The target was a lyase, or possibly just one domain of it. The site was a patch of strands and their connecting loops, with hydrophobic side chains bordered by charged ones. The binder was a helical minibinder of 63 residues.

Target sequence: MDPIGLTVGPDQALWVAELSGDRIDRVALDGTVGHHPVSRGVGAQGIVAAADGKLWFTESRASRVGRLDPASGQVQEDAVATGAWPDQIAAGQDGSVWVSEYNSDRMGRVM

Starting binder: MSLEEELEELVEEAMRMGLFPTREAVEALKSLPPEDMEIYVFALRRHLRRKKRRAARRRRRRR

Predicted structure:
């Protein structure tokens, strides 16, 4: 396992991106730990809670951005620019979600 | 330090900060499989470190 990204979710749990394990983990302070697999080989790194109530994360190796609904566990993945390496992810105060790319000054809005 | 010892220290620290609510939660943590306990320790350690950095910055700004 290789836990790397961390955020507080809208459910007040801690959500962890597992870089080499290809999953997102939910860590509740009540002692509950859950595992949410994503596609193999994607390289999950950055993770943030957004205003839509979902956990947004980068899949750096796959050039995708994922979002996880904490209530259902459902994951949706969307491509970003071909060959991109999305690295950091952030939620804006206006409800937007932004992704930066490794070795690039480009910022892309994905919501 | 063992994984269980680190967990206990982190839980005590979290309780002092008002983050950890119940005895049942502490008992559940002790029953975690080793892989899940590692994830829990990682998450809690980073969460507490972040909160301490915020508190330290506020104290410095007030000086």
């Amino acid at each position: 396992m290789d836990p790397i990204g961390l955020t507080v979710g809208p459910d007040q749990a801690l959500w962890v991106a597992e870089l080499s394990g290809d999953r997102i983990d939910r860590v509740a302070l009540d002692g509950t730990v859950g595992h949410h697999p994503v596609s193999r080989g994607v390289g999950a790194q950055g993770i943030v809670a957004a205003a839509d109530g979902k956990l947004w994360f980068t899949e750096s190796r796959a050039s995708r951005v994922g979002r996880l609904d904490p209530a259902s566990g459902q994951v949706q993945e969307d491509a970003v620019a071909t060959g991109a390496w999305p690295d950091q992810i952030a939620a804006g105060q206006d409800g937007s979600v932004w992704v930066s790319e490794y070795n690039s000054d480009r910022m892309g809005r994905v919501m | 330090m063992s994984l269980e010892e680190e967990l206990e220290e982190l839980v005590e620290e979290a309780m002092r900060m008002g983050l950890f609510p119940t005895r049942e939660a502490v008992e559940a943590l002790k029953s975690l499989p080793p892989e899940d306990m590692e994830i829990y320790v990682f998450a809690l350690r980073r969460h507490l470190r972040r909160k301490k950095r915020r508190a330290a910055r506020r104290r410095r700004r007030r000086r």

All the structures here were computed, as was the direction of each change in binding, and no measurement confirmed them.

At the start, the binder's third helix made most of the contacts, running from the target's Met1 and Arg23 across Val16 and Val27 to Leu14. Its second helix and neighbouring loops lay against the target's Leu29 to Val33. Each trial was built on the best design so far, which I'll call the parent.

The first trial was L29Y, in the second helix, and predicted affinity improved over the parent. The binder's Leu29 had packed against the target's Gly31, whereas the tyrosine only grazed it, so the contacts didn't explain the gain. The mutation was carried forward.

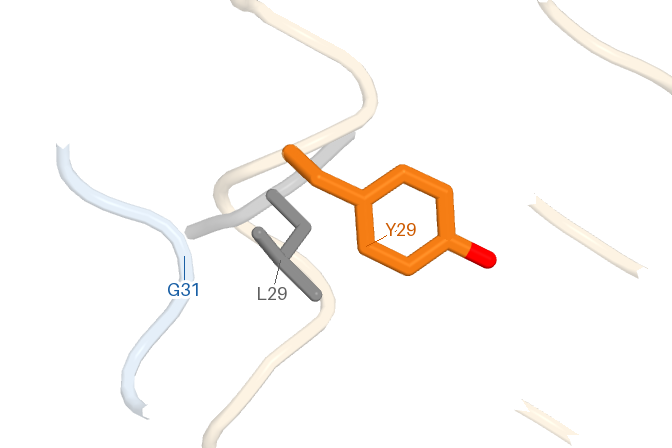
L29Y beside the target's Gly31, with the old side chain in gray, the new one in orange and target residues in blue. Only one of the repeated predictions is pictured each time, with dashes for its possible hydrogen bonds; the text counts only contacts that most of the models share.

With L19K, the binder was a far weaker predicted hit than the parent. Leu19 sat in a binder loop and only brushed the target's Leu29, yet the lysine variant could not be placed reliably on the target. Such a light contact hardly accounted for that. The leucine may have supported the binder's own fold in a way a charged residue could not, and it stayed.

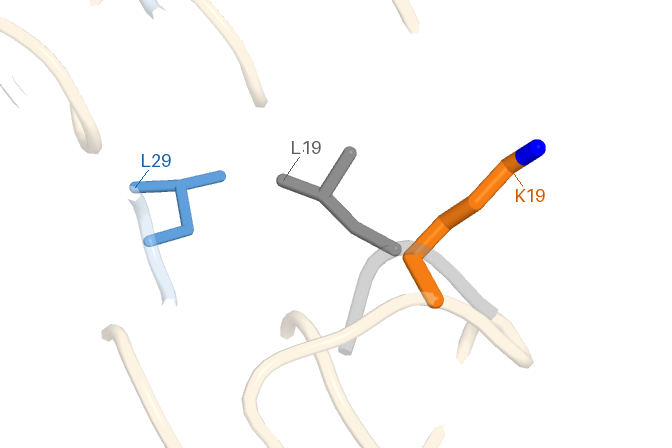
L19K near the target's Leu29.

Next came A28R and S31A, both in the second helix, and predicted affinity went up. Ala28 had simply rested on the target's Gly31. The arginine reached further, packing on Gly31 and Thr32 and hydrogen bonding to the backbone of Asp30. Neither serine nor alanine at binder position 31 held a steady contact. Elsewhere, the binder's Ala25 picked up the target's Asp30, and its Tyr40 picked up Val33. An arginine is well suited to exposed loop backbone, but the mutations were not tested separately, so the credit stayed with the pair. Both were kept.

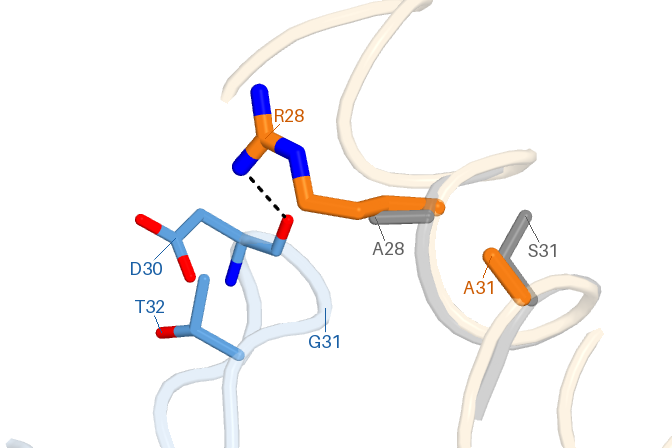
A28R and S31A with the target's Asp30, Gly31 and Thr32.

The variant carrying F42L, A43L and L44F in the third helix had sharply lower computed affinity than the parent. Phe42 had covered the target's Pro3, Ile4 and Val16, Ala43 had fitted against Leu14 and Val27, and Leu44 had skimmed Leu14 and Leu29. No dependable pose emerged for the variant. All the replacements were hydrophobic, so shape was the likely trouble, though no single mutation could be blamed. The parent stood.

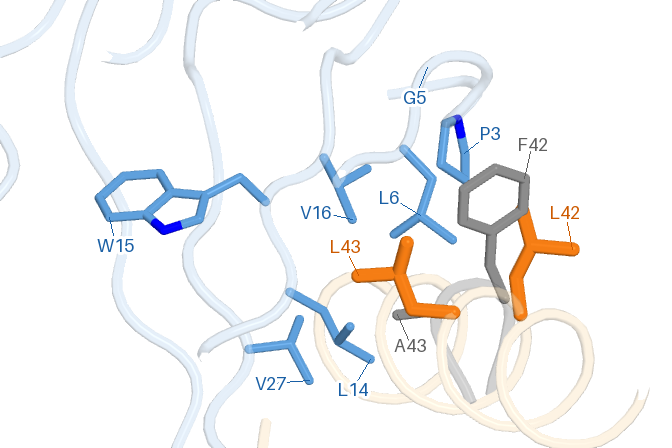
A43L and F42L, laid onto the parent's pose, with the target's Pro3, Gly5, Leu6, Leu14, Trp15, Val16 and Val27.

For P21I with I39T, predicted affinity fell far below the parent's. The binder's loop residue Pro21 had packed on the target's Leu29, and Ile39 in the third helix on Met1, Val16 and Asp25. The variant's position on the target was too uncertain to read new contacts from. Freeing the loop or making position 39 polar could each have hurt, and neither mutation was kept.

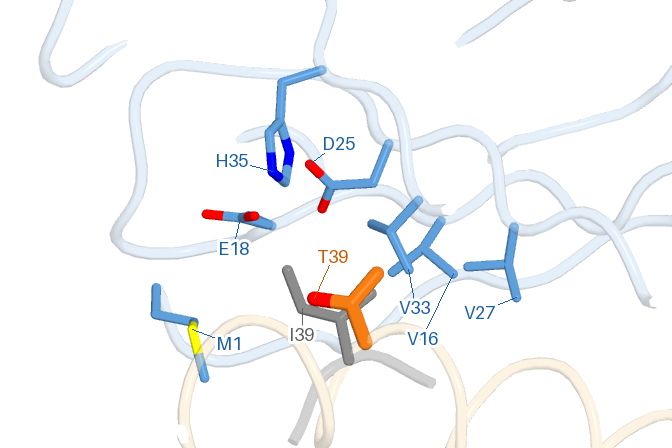
I39T, laid onto the parent's pose, with the target's Met1, Val16, Glu18, Asp25, Val27, Val33 and His35.

I39T alone also gave a much weaker predicted binder. Threonine still touched the target's Val16 and Asp25 and added a hydrogen bond to Glu18, but it no longer reached Met1, and the binder's Glu38 lost Met1 too. Apparently the new hydrogen bond could not pay for the lost hydrophobic packing. This mutation was enough for a large drop without P21I, so Ile39 stayed.

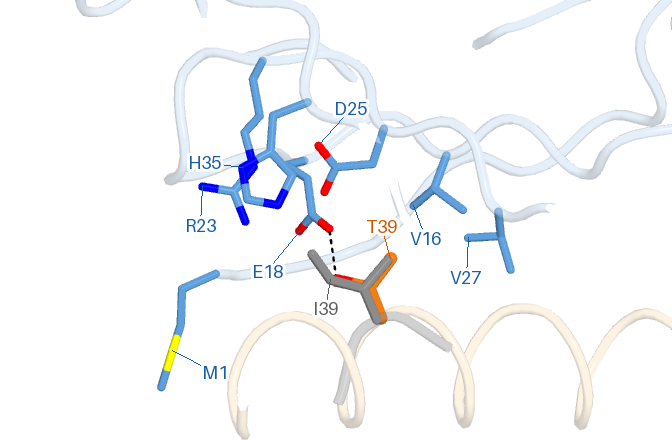
I39T among the target's Met1, Val16, Glu18, Arg23, Asp25, Val27 and His35.

F42M and L44V were tried together, and predicted affinity worsened greatly. Methionine held the target's Pro3 but let go of Ile4 and Val16, while valine grazed Leu14 and no longer Leu29. The binder's Ile39 also came off Val16. A flexible chain probably covered this patch less well than a flat ring, although L44V may have contributed. Both were dropped.

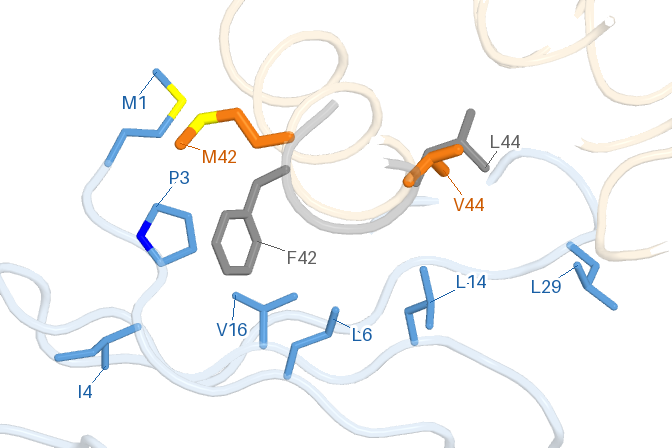
F42M and L44V with the target's Met1, Pro3, Ile4, Leu6, Leu14, Val16 and Leu29.

The variant with P34R, Y40A and H47Y, all in the third helix, showed increased affinity in the prediction. Binder position 34 had no steady contact before or after. Tyr40 had packed on the target's Val27, Gly31 and Val33, and the alanine only brushed the valines. Meanwhile the binder's Tyr29 gained packing on Val27 and a hydrogen bond to the backbone of Ala28, which suggested that removing one ring had made room for another. At position 47, histidine had touched Leu14, and the larger tyrosine reached Val8 as well. Which mutation mattered most was unresolved, and the set became the new parent.

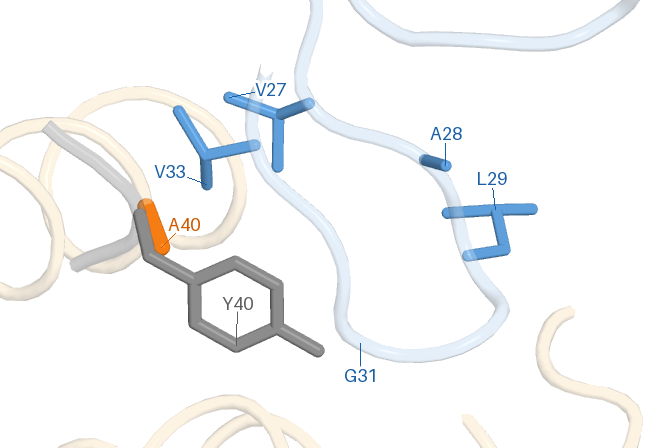
Y40A with the target's Val27, Ala28, Leu29, Gly31 and Val33.

With D36K and R46L in the third helix, predicted affinity was greatly diminished. Asp36 had packed on the target's Val33 and hydrogen bonded to His35. Arg46 had packed on Leu6 and hydrogen bonded to the backbone of Ile4. The variant found no trustworthy pose. Lysine cannot accept a hydrogen bond as aspartate can, and it brought positive charge near the target's Arg23, but R46L could also have played a part. The pair was discarded.

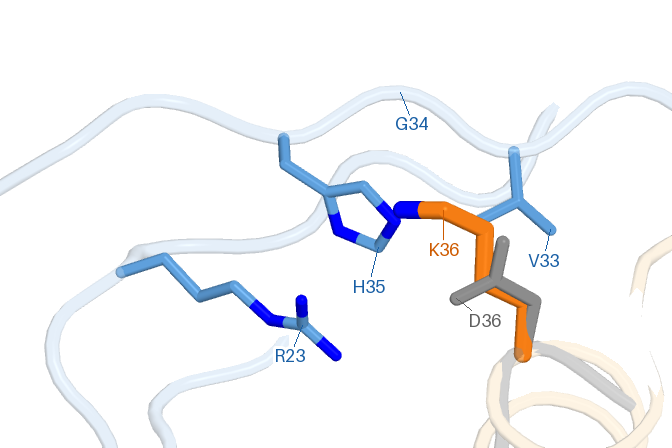
D36K, laid onto the parent's pose, with the target's Arg23, Val33, Gly34 and His35.

The binder with R46I was a comparable predicted hit to the parent. Isoleucine kept the packing on the target's Leu6 and gave up the backbone hydrogen bond to Ile4. That bond therefore looked dispensable, which pointed suspicion toward D36K in the previous trial. With no clear gain, the parent kept Arg46.

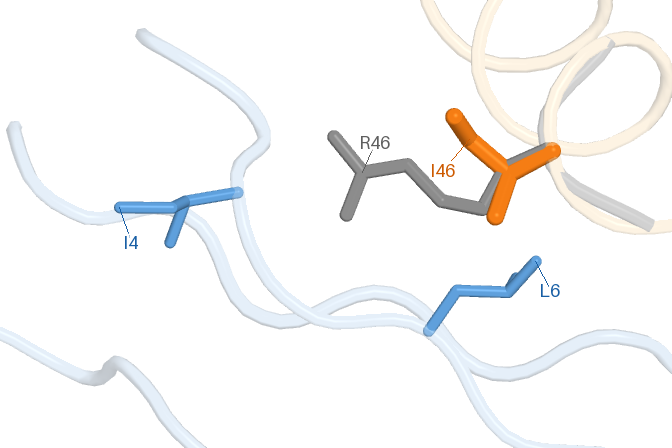
R46I beside the target's Ile4 and Leu6.

Then came D36Y, and computed affinity dropped steeply. Where aspartate had met the target's Val33 and His35, tyrosine left the binder without a reliable pose. A bulky, neutral ring was presumably a poor substitute for a compact carboxylate, and it was not kept.

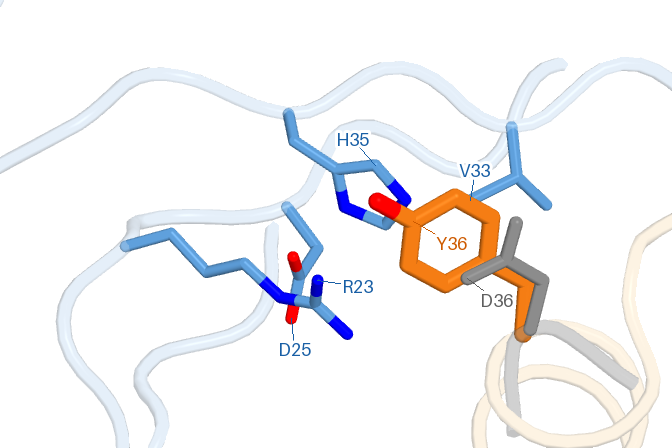
D36Y, laid onto the parent's pose, with the target's Arg23, Asp25, Val33 and His35.

In the F42Y variant, predicted affinity decreased relative to the parent. The ring still packed on the target's Pro3 and Val16 but lost Ile4, and the binder's Ile39 lost Val16. The only addition was a hydroxyl, which seemed to disturb the fit on this nonpolar patch. Phe42 remained.

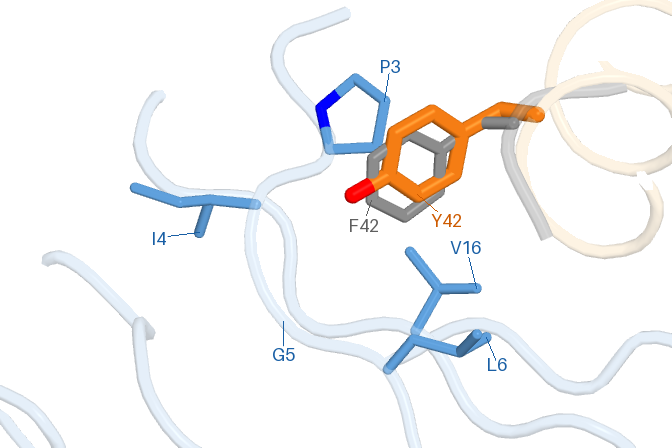
F42Y with the target's Pro3, Ile4, Gly5, Leu6 and Val16.

For D36E, predicted affinity was lower than the parent's, though the loss was smaller than with tyrosine. Glutamate kept the contact with the target's Val33 and the hydrogen bond to His35, and it added packing on His35. Those contacts did not explain the decline. Perhaps the longer chain paid more in strain or lost flexibility to make the same bond. Asp36 stayed.

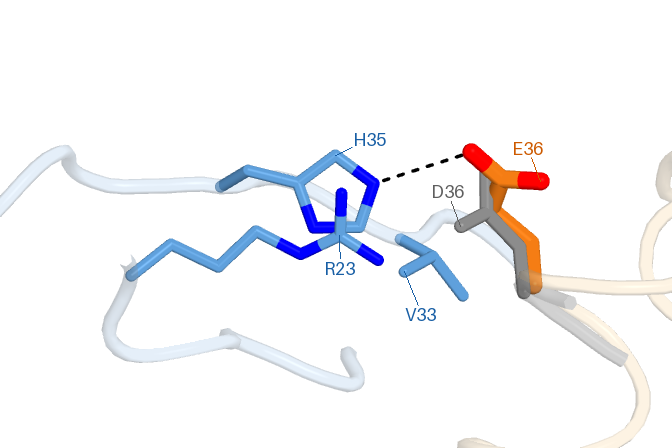
D36E with the target's Arg23, Val33 and His35.

Combining E35F with F42M gave a far weaker hit in the prediction. The binder's Glu35 had packed on the target's Met1 and formed a salt bridge with Arg23. Phenylalanine lay against Arg23 and His35 instead, with no charge to pair. Met42 retained only Val16. The binder's Arg46 gained packing on Ile4, but Glu38 and Ile39 both left Met1, and Ile39 left Val16 too. This end of the interface appeared to have loosened, from either mutation or both, and neither was adopted.

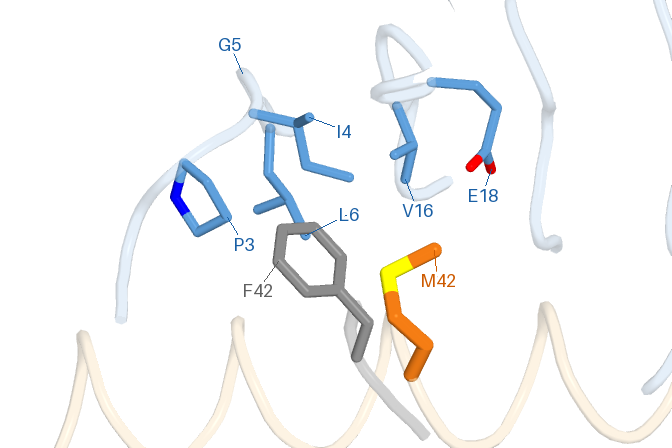
F42M with the target's Pro3, Ile4, Gly5, Leu6, Val16 and Glu18.

A25L, Y29R and F42Y went in together, and predicted affinity worsened by a wide margin. Binder position 25 shifted from the target's Asp30 to Gly31, while the binder's Glu24 picked up Asp30. Arg29 made no steady contact, giving up the tyrosine's hold on Val27, Ala28 and Gly31. Tyr42 kept the phenylalanine's partners and hydrogen bonded to the backbone of Ile4, but Ile39 again lost Val16. Since F42Y alone had cost less, the second-helix mutations probably added to the damage. The parent was unchanged.

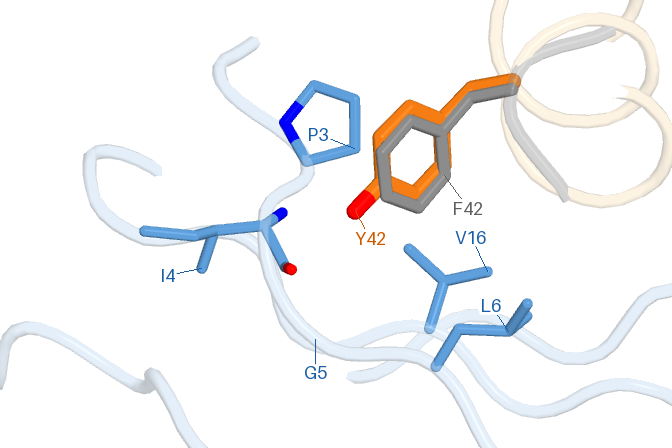
F42Y with the target's Pro3, Ile4, Gly5, Leu6 and Val16.

With E38K in the third helix, computed affinity roughly matched the parent's. Lysine packed on the target's Met1 just as glutamate had, suggesting that this contact relied on the side chain's carbon stem rather than its charge. The mutation was not carried forward.

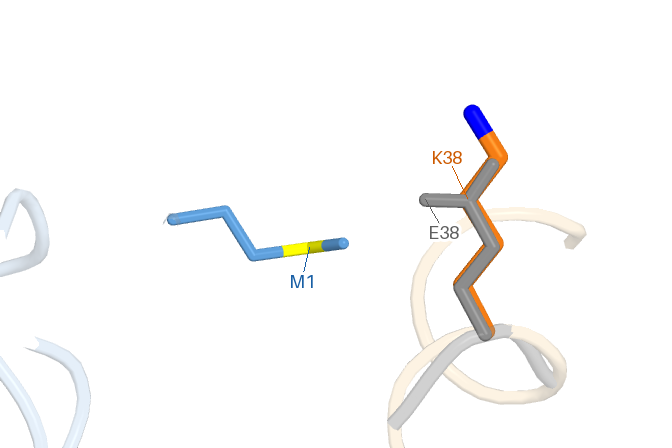
E38K beside the target's Met1.

The best design overall carried A28R, L29Y, S31A, P34R, Y40A and H47Y. It was predicted to bind far better than the start, with a confidently modelled interface.

Final binder: MSLEEELEELVEEAMRMGLFPTREAVERYKALPREDMEIAVFALRRYLRRKKRRAARRRRRRR

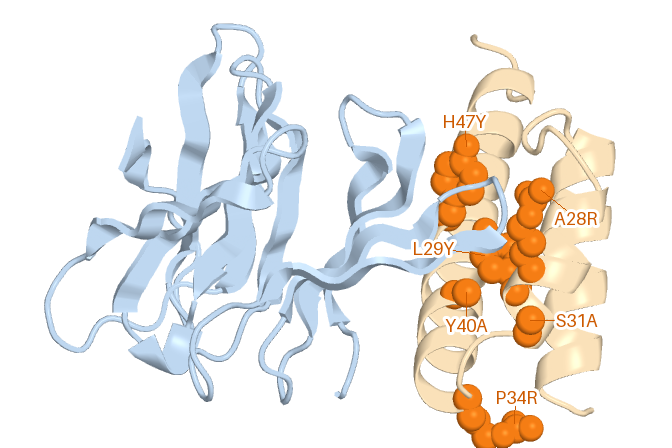
The final complex, with the target in pale blue, the binder in pale orange and the side chains changed from the start as orange spheres.

On this target, the predictions favored a helix laying well-fitted hydrophobic side chains across the strands. In the binder, that meant Ile39 on Met1 and Val16, Phe42 on Pro3, Ile4 and Val16, a small Ala43 against Leu14 and Val27, and Tyr47 on Val8 and Leu14. At the polar edge they favored a short, acidic Asp36 facing the target's His35, and the best design retained Glu35 opposite Arg23. Along the target's Val27 to Gly31, the preferred arrangement had the binder's Arg28 and Tyr29 bonding to backbone, with a small residue at position 40. The support for positions 28, 35, 40, 43 and 47 came only from combined mutations.

Binder position 38 tolerated a charge reversal and position 46 a hydrophobic replacement. The predictions argued against lysine at 19, threonine at 39, longer or bulkier residues at 36, and every replacement tried for Phe42, though only tyrosine was tested there alone. An added hydrogen bond was a poor trade when hydrophobic packing was lost with it.